# Antibody Fv variants against a Pseudomonadota sugar metabolism transcriptional regulator

Target, a sugar metabolism transcriptional regulator from Pseudomonadota (possibly one domain of it): MILSELRDYLKTNQRAALIDLSHRFDADPDALRGMLDKWVAKGKVEKLPQGSPCGGGCCKCDPATTEIYEWVG

Starting Fv, numbered sequentially along each chain: VH: QVQLQQWGAGLLKPSETLSLTCAVYGGSLSNSIWSWIRQPPGKGLEWIGEIFDDRDTDYNPSLKSRVTISVDTSKNQFSLKLSSVTAADTAVYYCARTAFVSTGLAISNWGQGTLVTVSS VL: DVVMTQSPLSLPVTPGEPASISCRSSQSLLSSNGRTLLDWYLQKPGQSPQLLIYLASKRASGVPDRFSGSGSGTDFTLKISRVEAEDVGVYYCMQSHVLPLTFGQGTKVEIK

The predicted pose of the binder on its target:
């Protein structure tokens, strides 16, 4: 379980796409969604509206289909 | 498999501080969520709060900052302190572990429970 | 806080018969990721609670397939297809969609 690593990455980078998190942590996107649901429930992370920009990182995915998470804690 | 063993004083007077400890066996404190849940006699379950292995804590607002959950990594233990107790705090207290069960988070392990009675 | 309401609160059963427990939440338990954040726990007499069902419908390891969970949104059901004597105890639903985590009042299942 990578709950702390996921939180720390989002805290440092502020925004991340789910696909980039999946590649970085070598983790199934559905497992990551489950972990992210916990950080959202704790008020530390939010799922951004569809089409939100990826932030300062390199994001090559279609913004209309990319799931983006933001640190809000 | 992960097992939880808990202990602490079972009888308190009003205004004292409840203090319970939970030892974790068969696993590390890291990468799990550690919680306290209580059950007044004959009543339902109430979530007290939780700590994530690096002191990221969340508490039930109903306990209004009387609660502190902390970790001692050197002993592989976590603890509950509840200050200024009253008779309303009489309950069985459980320590618990939240972890992934396949693809979902759930409370997968519970301690044996400790009855704490606050005298009137 | 999300209020969880169970019915019935007491459920006497005859062994071999089915049982059904309802749980309702005061707001949707559907996460932004389409996951339903509702769990079921059983507390057998004299024991700590144990996980039965997570994500509304998934059985925890070692839980017999006579237990099934269903529902979405705010309306959830736990079914026991054929009650056995070892199934007695208090059943709780719990939501994990928002903090604080909240439980239903419990449904006491007992043998008639």
């Amino acid at each position: 379980m990578i709950l702390s690593e996921l939180r720390d990455y989002l805290k440092t980078n502020q925004r991340a796409a789910l696909i980039d998190l999946s590649h970085r942590f070598d983790a199934d996107p559905d497992a990551l969604r489950g972990m992210l649901d916990k950080w959202v429930a704790k008020g530390k992370v939010e799922k951004l509206p569809q089409g939100s920009p990826c932030g300062g990182g390199c994001c090559k995915c279609d913004p209309a289909t990319t799931e983006i998470y933001e640190w809000v804690g | 498999q992960v097992q939880l063993q808990q202990w602490g004083a079972g009888l308190l007077k009003p205004s004292e501080t409840l203090s319970l400890t939970c030892a974790v066996y068969g696993g590390s404190l890291s990468n799990s969520i550690w919680s306290w849940i209580r059950q007044p006699p004959g009543k339902g379950l109430e979530w007290i709060g939780e700590i994530f292995d690096d002191r990221d804590t969340d508490y039930n607002p109903s306990l209004k900052s009387r609660v502190t959950i902390s970790v001692d990594t050197s002993k592989n233990q976590f603890s509950l302190k509840l200050s200024s107790v009253t008779a309303a705090d009489t309950a069985v207290y459980y320590c618990a572990r939240t972890a992934f069960v396949s693809t979902g988070l759930a409370i997968s392990n519970w301690g044996q429970g400790t009855l704490v009675t606050v005298s009137s | 806080d999300v209020v969880m309401t169970q019915s019935p609160l007491s459920l006497p059963v005859t062994p071999g018969e089915p049982a059904s427990i309802s749980c309702r939440s005061s707001q949707s338990l559907l996460s932004s990721n389409g996951r339903t954040l509702l769990d079921w726990y059983l507390q057998k007499p004299g024991q700590s609670p144990q996980l039965l069902i997570y994500l509304a419908s998934k059985r925890a390891s070692g839980v017999p397939d006579r237990f099934s969970g269903s529902g979405s949104g705010t309306d959830f059901t736990l079914k026991i297809s054929r009650v056995e004597a070892e199934d007695v105890g208090v059943y709780y639903c719990m939501q994990s969609h928002v903090l604080p985590l909240t439980f239903g009042q419990g449904t006491k299942v007992e043998i008639k």

Nothing was measured at the bench; every structure and every effect on binding was computed.

## CDR-H3 and the light-chain loops

The first variant carried VH A99P in CDR-H3, where the alanine only grazed target M1. It was predicted to bind far worse than the starting design. The proline made no stable contact, and the interface shifted: VH N31 lost its hydrogen bond to target S4, and VH F52 left target S4 and R7 for K42. Proline restricts the backbone and lacks an amide hydrogen, so it may have distorted the loop. The starting sequence remained the working design.

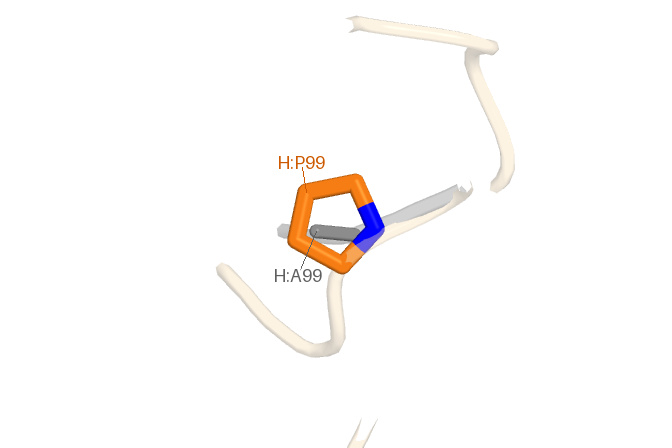
VH A99P, with the old binder overlaid on the new pose and no target residue near enough to draw; close-ups show old side chains in gray, new ones in orange and target residues in blue. In every panel, a dashed line is a polar contact in that particular model; a bond that most other predictions lack is treated as absent in the text.

VL H97N replaced a CDR-L3 histidine that brushed target A41. This mutation increased the predicted affinity and entered the working design. The asparagine was just as marginal a contact. Elsewhere, VH F52 traded target S4 for K42, and VH N31 let go of target M1 and S4. Similar shifts had accompanied VH A99P, so the contacts did not explain the gain.

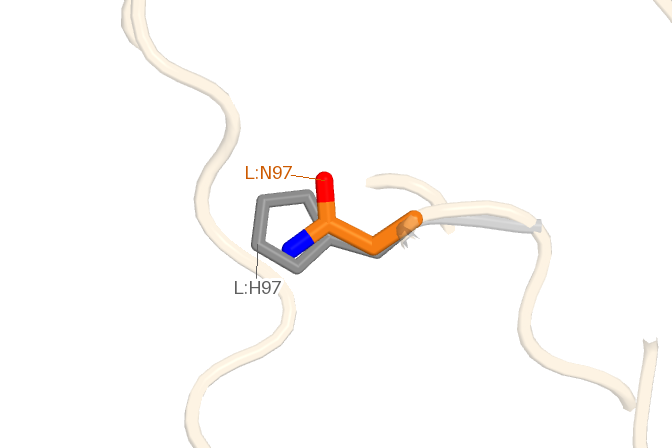
VL H97N, with no target residue close enough to be drawn.

VL N33F changed a CDR-L1 asparagine that lay against target R33 and hydrogen-bonded to D37, K47 and Y69. Built into the working design, it loosened the modelled binding and was dropped. The phenylalanine rested on all those target residues and also reached L36 and V40, but its ring could not form the hydrogen bonds. Broader nonpolar contact apparently did not repay the loss of a well-matched amide.

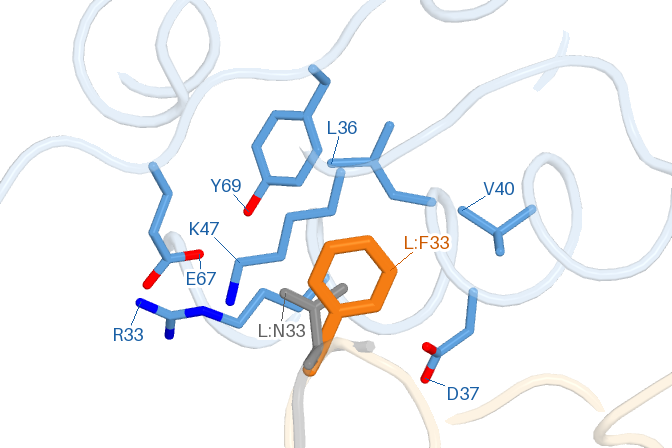
VL N33F among target R33, L36, D37, V40, K47, E67 and Y69.

The next variant paired VH L105I with VL S32K. The leucine had leaned on target K38, and the serine on target K47. Given both mutations, the Fv was expected to bind far worse, and neither was kept. The isoleucine added contacts with target L3 and M35, the lysine stayed against K47, and VH F100 lost target G34. A β-branched residue may have strained CDR-H3, or the neighbouring lysines may have repelled each other; the pairing left this unresolved.

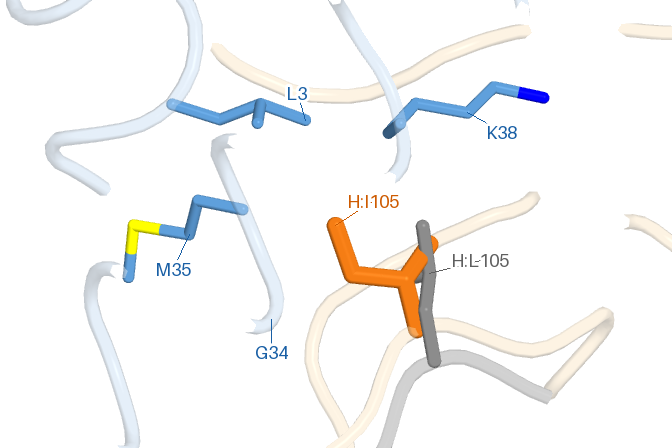
VH L105I with target L3, G34, M35 and K38.

## The loops along the target's R33–K42 helix

VH F52Y added a hydroxyl to a CDR-H2 ring that sat against target M1, L3, W39 and K42. Predicted affinity declined, so the working design was unchanged. The tyrosine hydrogen-bonded to target K42, which gained a salt bridge with VH D56 but lost the one with VH E50. VH I33 also came away from target K38. The hydroxyl seemed to have rearranged an already favorable network around these lysines.

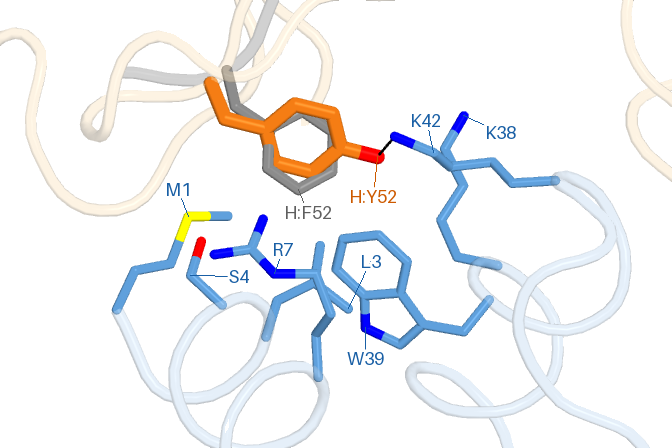
VH F52Y with target M1, L3, S4, R7, K38, W39 and K42.

VH D58L and VL N33R were made together. The aspartate had formed a salt bridge with target K42, and the asparagine had held its hydrogen bonds to target D37, K47 and Y69. Predicted binding deteriorated sharply, and the pair was discarded. The complex could not be modelled with confidence, so no new contacts could be assigned. Losing the acid beside K42 and bringing a long cation near target R33 and K47 were both plausible causes.

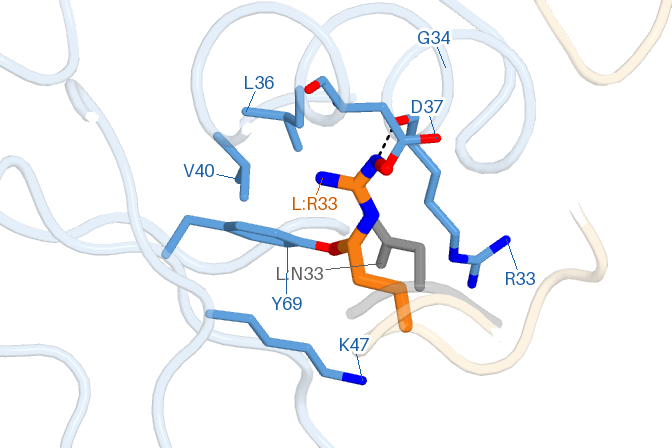
VL N33R with target R33, G34, L36, D37, V40, K47 and Y69.

Another variant combined VH F100L and VH G104T in CDR-H3. The phenylalanine had covered target G34 and M35, while the glycine had no lasting contact. This variant was predicted to bind better and became the working design. The leucine settled against target M1, and the threonine lightly touched G34. VH F52 moved from target K42 back to S4, and VH D54 lost its salt bridge to target R7. A smaller hydrophobe and a less flexible backbone may have seated the loop better, though neither mutation could be credited alone.

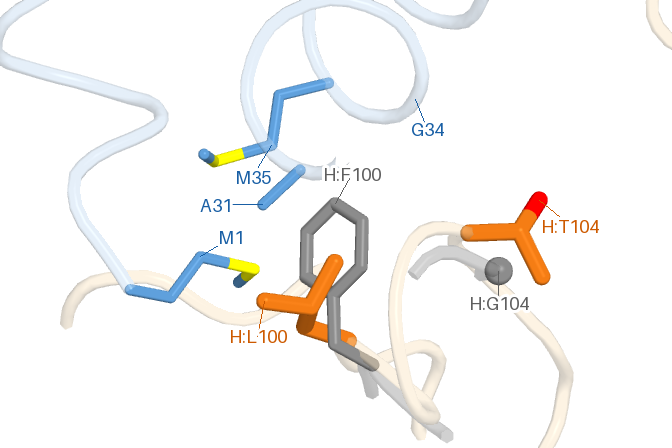
VH F100L and VH G104T with target M1, A31, G34 and M35.

VH D58T and VL R35G removed side chains that formed salt bridges with target K42 and D37, respectively. Together they decreased the computed affinity and were not carried forward. Neither replacement kept a steady hold on the target, and VL S32 slipped off target K47. VH L100 and L105 gained target M35, and VH D53 hydrogen-bonded to target S4, but these additions apparently did not make up for the lost side chains.

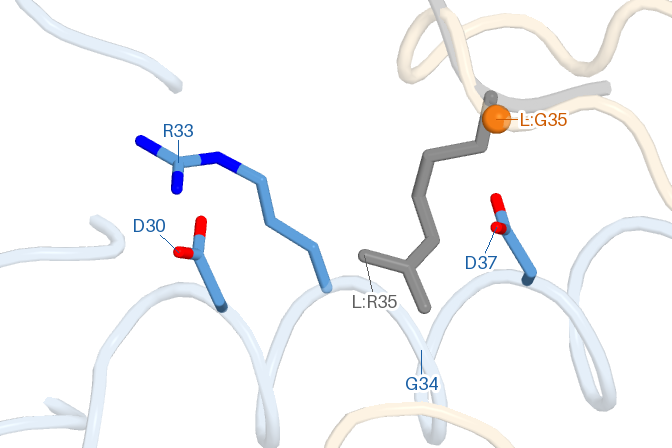
VL R35G with target D30, R33, G34 and D37.

## CDR-H1 and CDR-H2 at the target's N-terminus

VH S32Y enlarged a CDR-H1 serine that scarcely reached target M1. The mutation left modelled binding about the same and was not adopted. The tyrosine made fuller contact with M1, and VH L105 now touched it too. A terminal residue is often mobile, which may be why covering it earned so little.

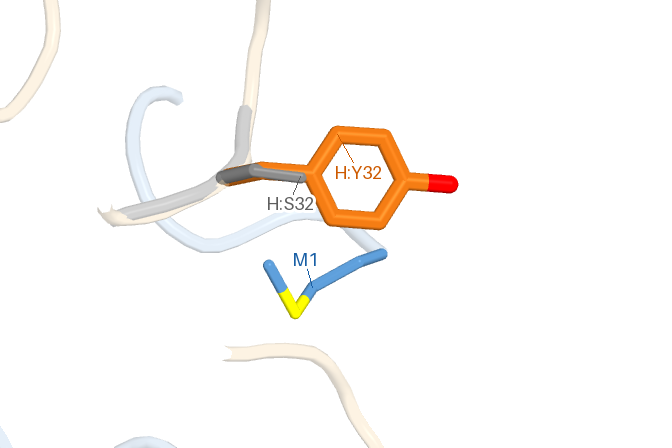
VH S32Y beside target M1.

VH R55Y replaced a CDR-H2 arginine that formed a salt bridge with target D8 but also sat near the like charge of target R7. The Fv was expected to bind much as before, so the working design stood. The tyrosine hydrogen-bonded to R7. Giving up an attraction while relieving a repulsion probably came out close to even.

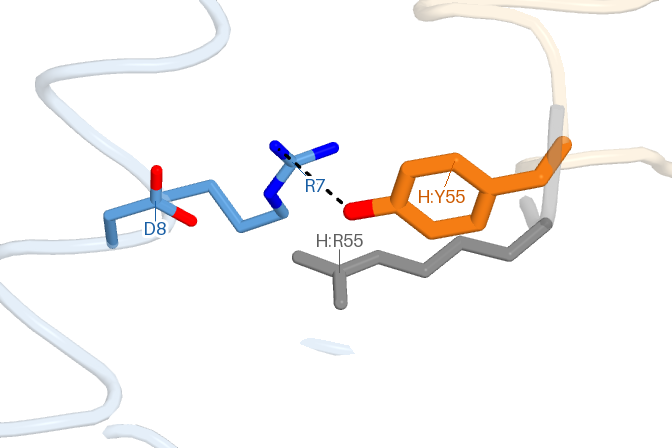
VH R55Y with target R7 and D8.

VH F52L was then combined with VH R55G. The phenylalanine had spanned target L3, S4, R7 and W39, and the arginine had again lain near R7 and D8. Predicted affinity improved, and both mutations joined the working design. The leucine kept only W39, and the glycine made no stable contact. However, VH D54 regained its salt bridge to target R7, and VL L99 formed a backbone hydrogen bond with target A41. VL R35 exchanged its salt bridge to target D37 for contact with R33.

Less bulk or a freer turn may have let CDR-H2 settle. Removing the positive charge seemed insufficient by itself, since VH R55Y had also done that, but the two mutations were not separated.

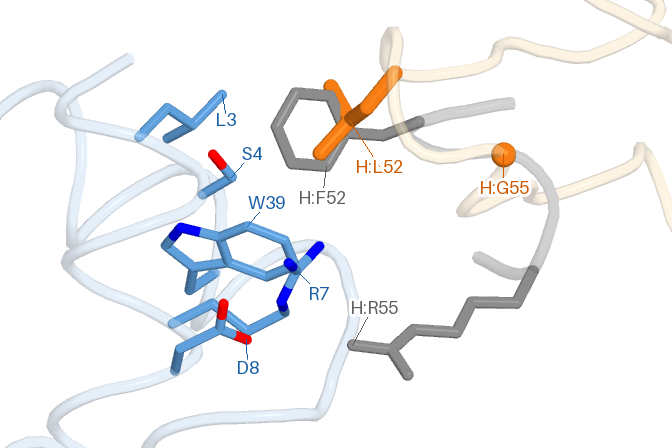
VH F52L and VH R55G with target L3, S4, R7, D8 and W39.

## Around target M1, W39 and D37

VH N31V and VH D58W replaced an asparagine that skimmed target M1 and the aspartate paired with target K42. Modelled binding deteriorated, and the variant was set aside. The valine remained peripheral, while the tryptophan lay across target W39 and K42 without the salt bridge. Every variant lacking VH D58 had fared worse, which suggested that its charge mattered, although each had carried a second mutation.

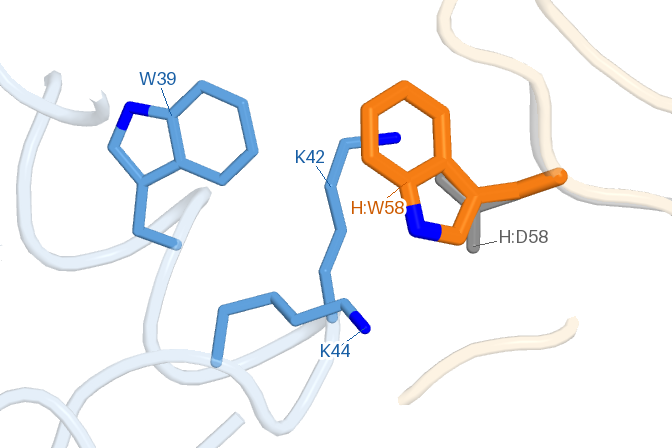
VH D58W with target W39, K42 and K44.

VH N31I changed that same asparagine near target M1 on its own. This variant was predicted to bind about as well as the working design and was not retained. The isoleucine reached target I2 and M35, and VH D53 picked up M1. Extra hydrophobic contact at this edge again seemed to add little. Tolerance of a β-branched residue here also pointed toward VH D58W as the liability in the previous variant, without proving it.

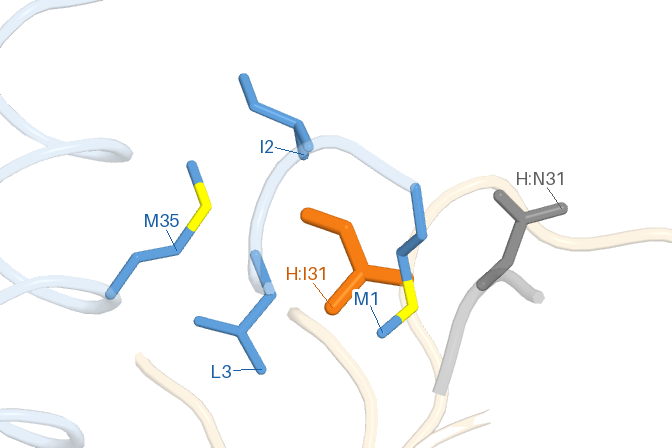
VH N31I with target M1, I2, L3 and M35.

VH S32Y returned alongside VH D56F. The serine had only slight contact with target M1, and the aspartate formed a salt bridge with target R7. The pair did not appreciably alter the computed affinity, and the working design stayed as it was. The tyrosine again covered M1, and the phenylalanine lay against target R7 and W39. Since VH S32Y had been neutral in an earlier background, the ring probably offset the lost salt bridge, with VH D54 still available to pair with R7.

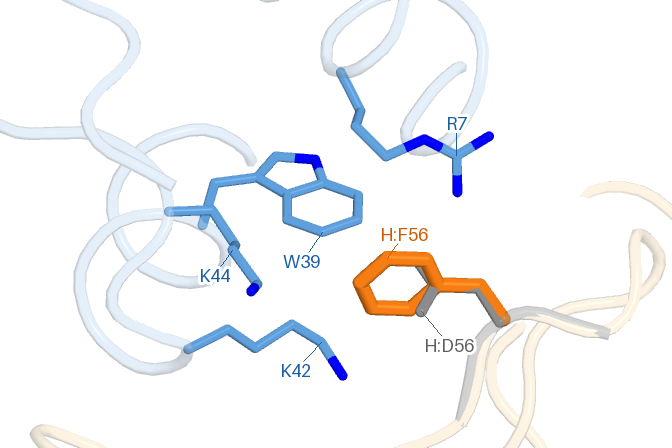
VH D56F with target R7, W39, K42 and K44.

VH I33N was paired with VL N33D. The isoleucine had nestled against target L3 and K38. The asparagine had hydrogen-bonded to target D37, K47 and Y69 and to the backbone of R33. Introduced into the working design, these mutations greatly loosened predicted binding and were rejected.

The new VH asparagine hardly reached L3 and K38. The VL aspartate formed a salt bridge with K47 and kept the bond to Y69, but sat near the acids D37 and E67. VL S31 lost its hydrogen bond to target D37, and VH E50 its salt bridge to target K42, although other salt bridges formed to both. Lost hydrophobic contact and charge repulsion could each have contributed.

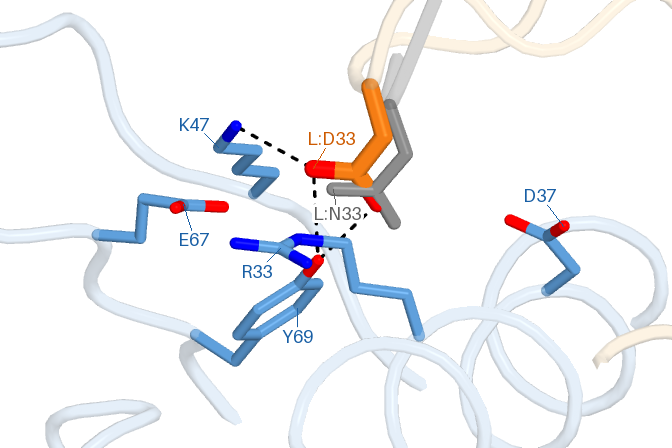
VL N33D with target R33, D37, K47, E67 and Y69.

## The resulting interface

The best design carried VH F52L, R55G, F100L and G104T, plus VL H97N. It was predicted to bind far better than the starting Fv, with a confidently modelled interface.

Final sequences: VH: QVQLQQWGAGLLKPSETLSLTCAVYGGSLSNSIWSWIRQPPGKGLEWIGEILDDGDTDYNPSLKSRVTISVDTSKNQFSLKLSSVTAADTAVYYCARTALVSTTLAISNWGQGTLVTVSS VL: DVVMTQSPLSLPVTPGEPASISCRSSQSLLSSNGRTLLDWYLQKPGQSPQLLIYLASKRASGVPDRFSGSGSGTDFTLKISRVEAEDVGVYYCMQSNVLPLTFGQGTKVEIK

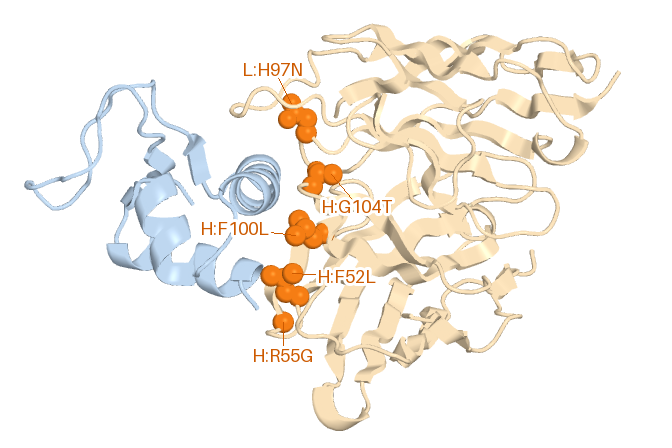
The final complex, with the target in pale blue, the Fv in pale orange and side chains that differ from the start as orange spheres.

The predictions favored acids facing the target's basic residues: VH E50 at K38 and K42, VH D58 at K42, and VH D54 and D56 at R7, though VH position 56 also tolerated phenylalanine. Aliphatic side chains filled in between, with VH I33 against target L3 and K38, VH L105 against K38 and VH L52 against W39. At VL position 33 they favored a small neutral amide, able to donate and accept hydrogen bonds among target D37, K47 and Y69. VL S31, S32, R35, L37 and L99 completed the hold along target D30 to K47.

The predictions argued against proline at VH position 99, tyrosine at VH position 52 and phenylalanine at VL position 33. On the weaker evidence of paired mutations, they also disfavored charge at VL position 33, replacing VH I33 or D58, and the combination of VH L105I with VL S32K. Larger CDR-H1 side chains near target M1 brought no predicted benefit. Overall, the models favored keeping the polar anchors and making modest changes to the loops around them.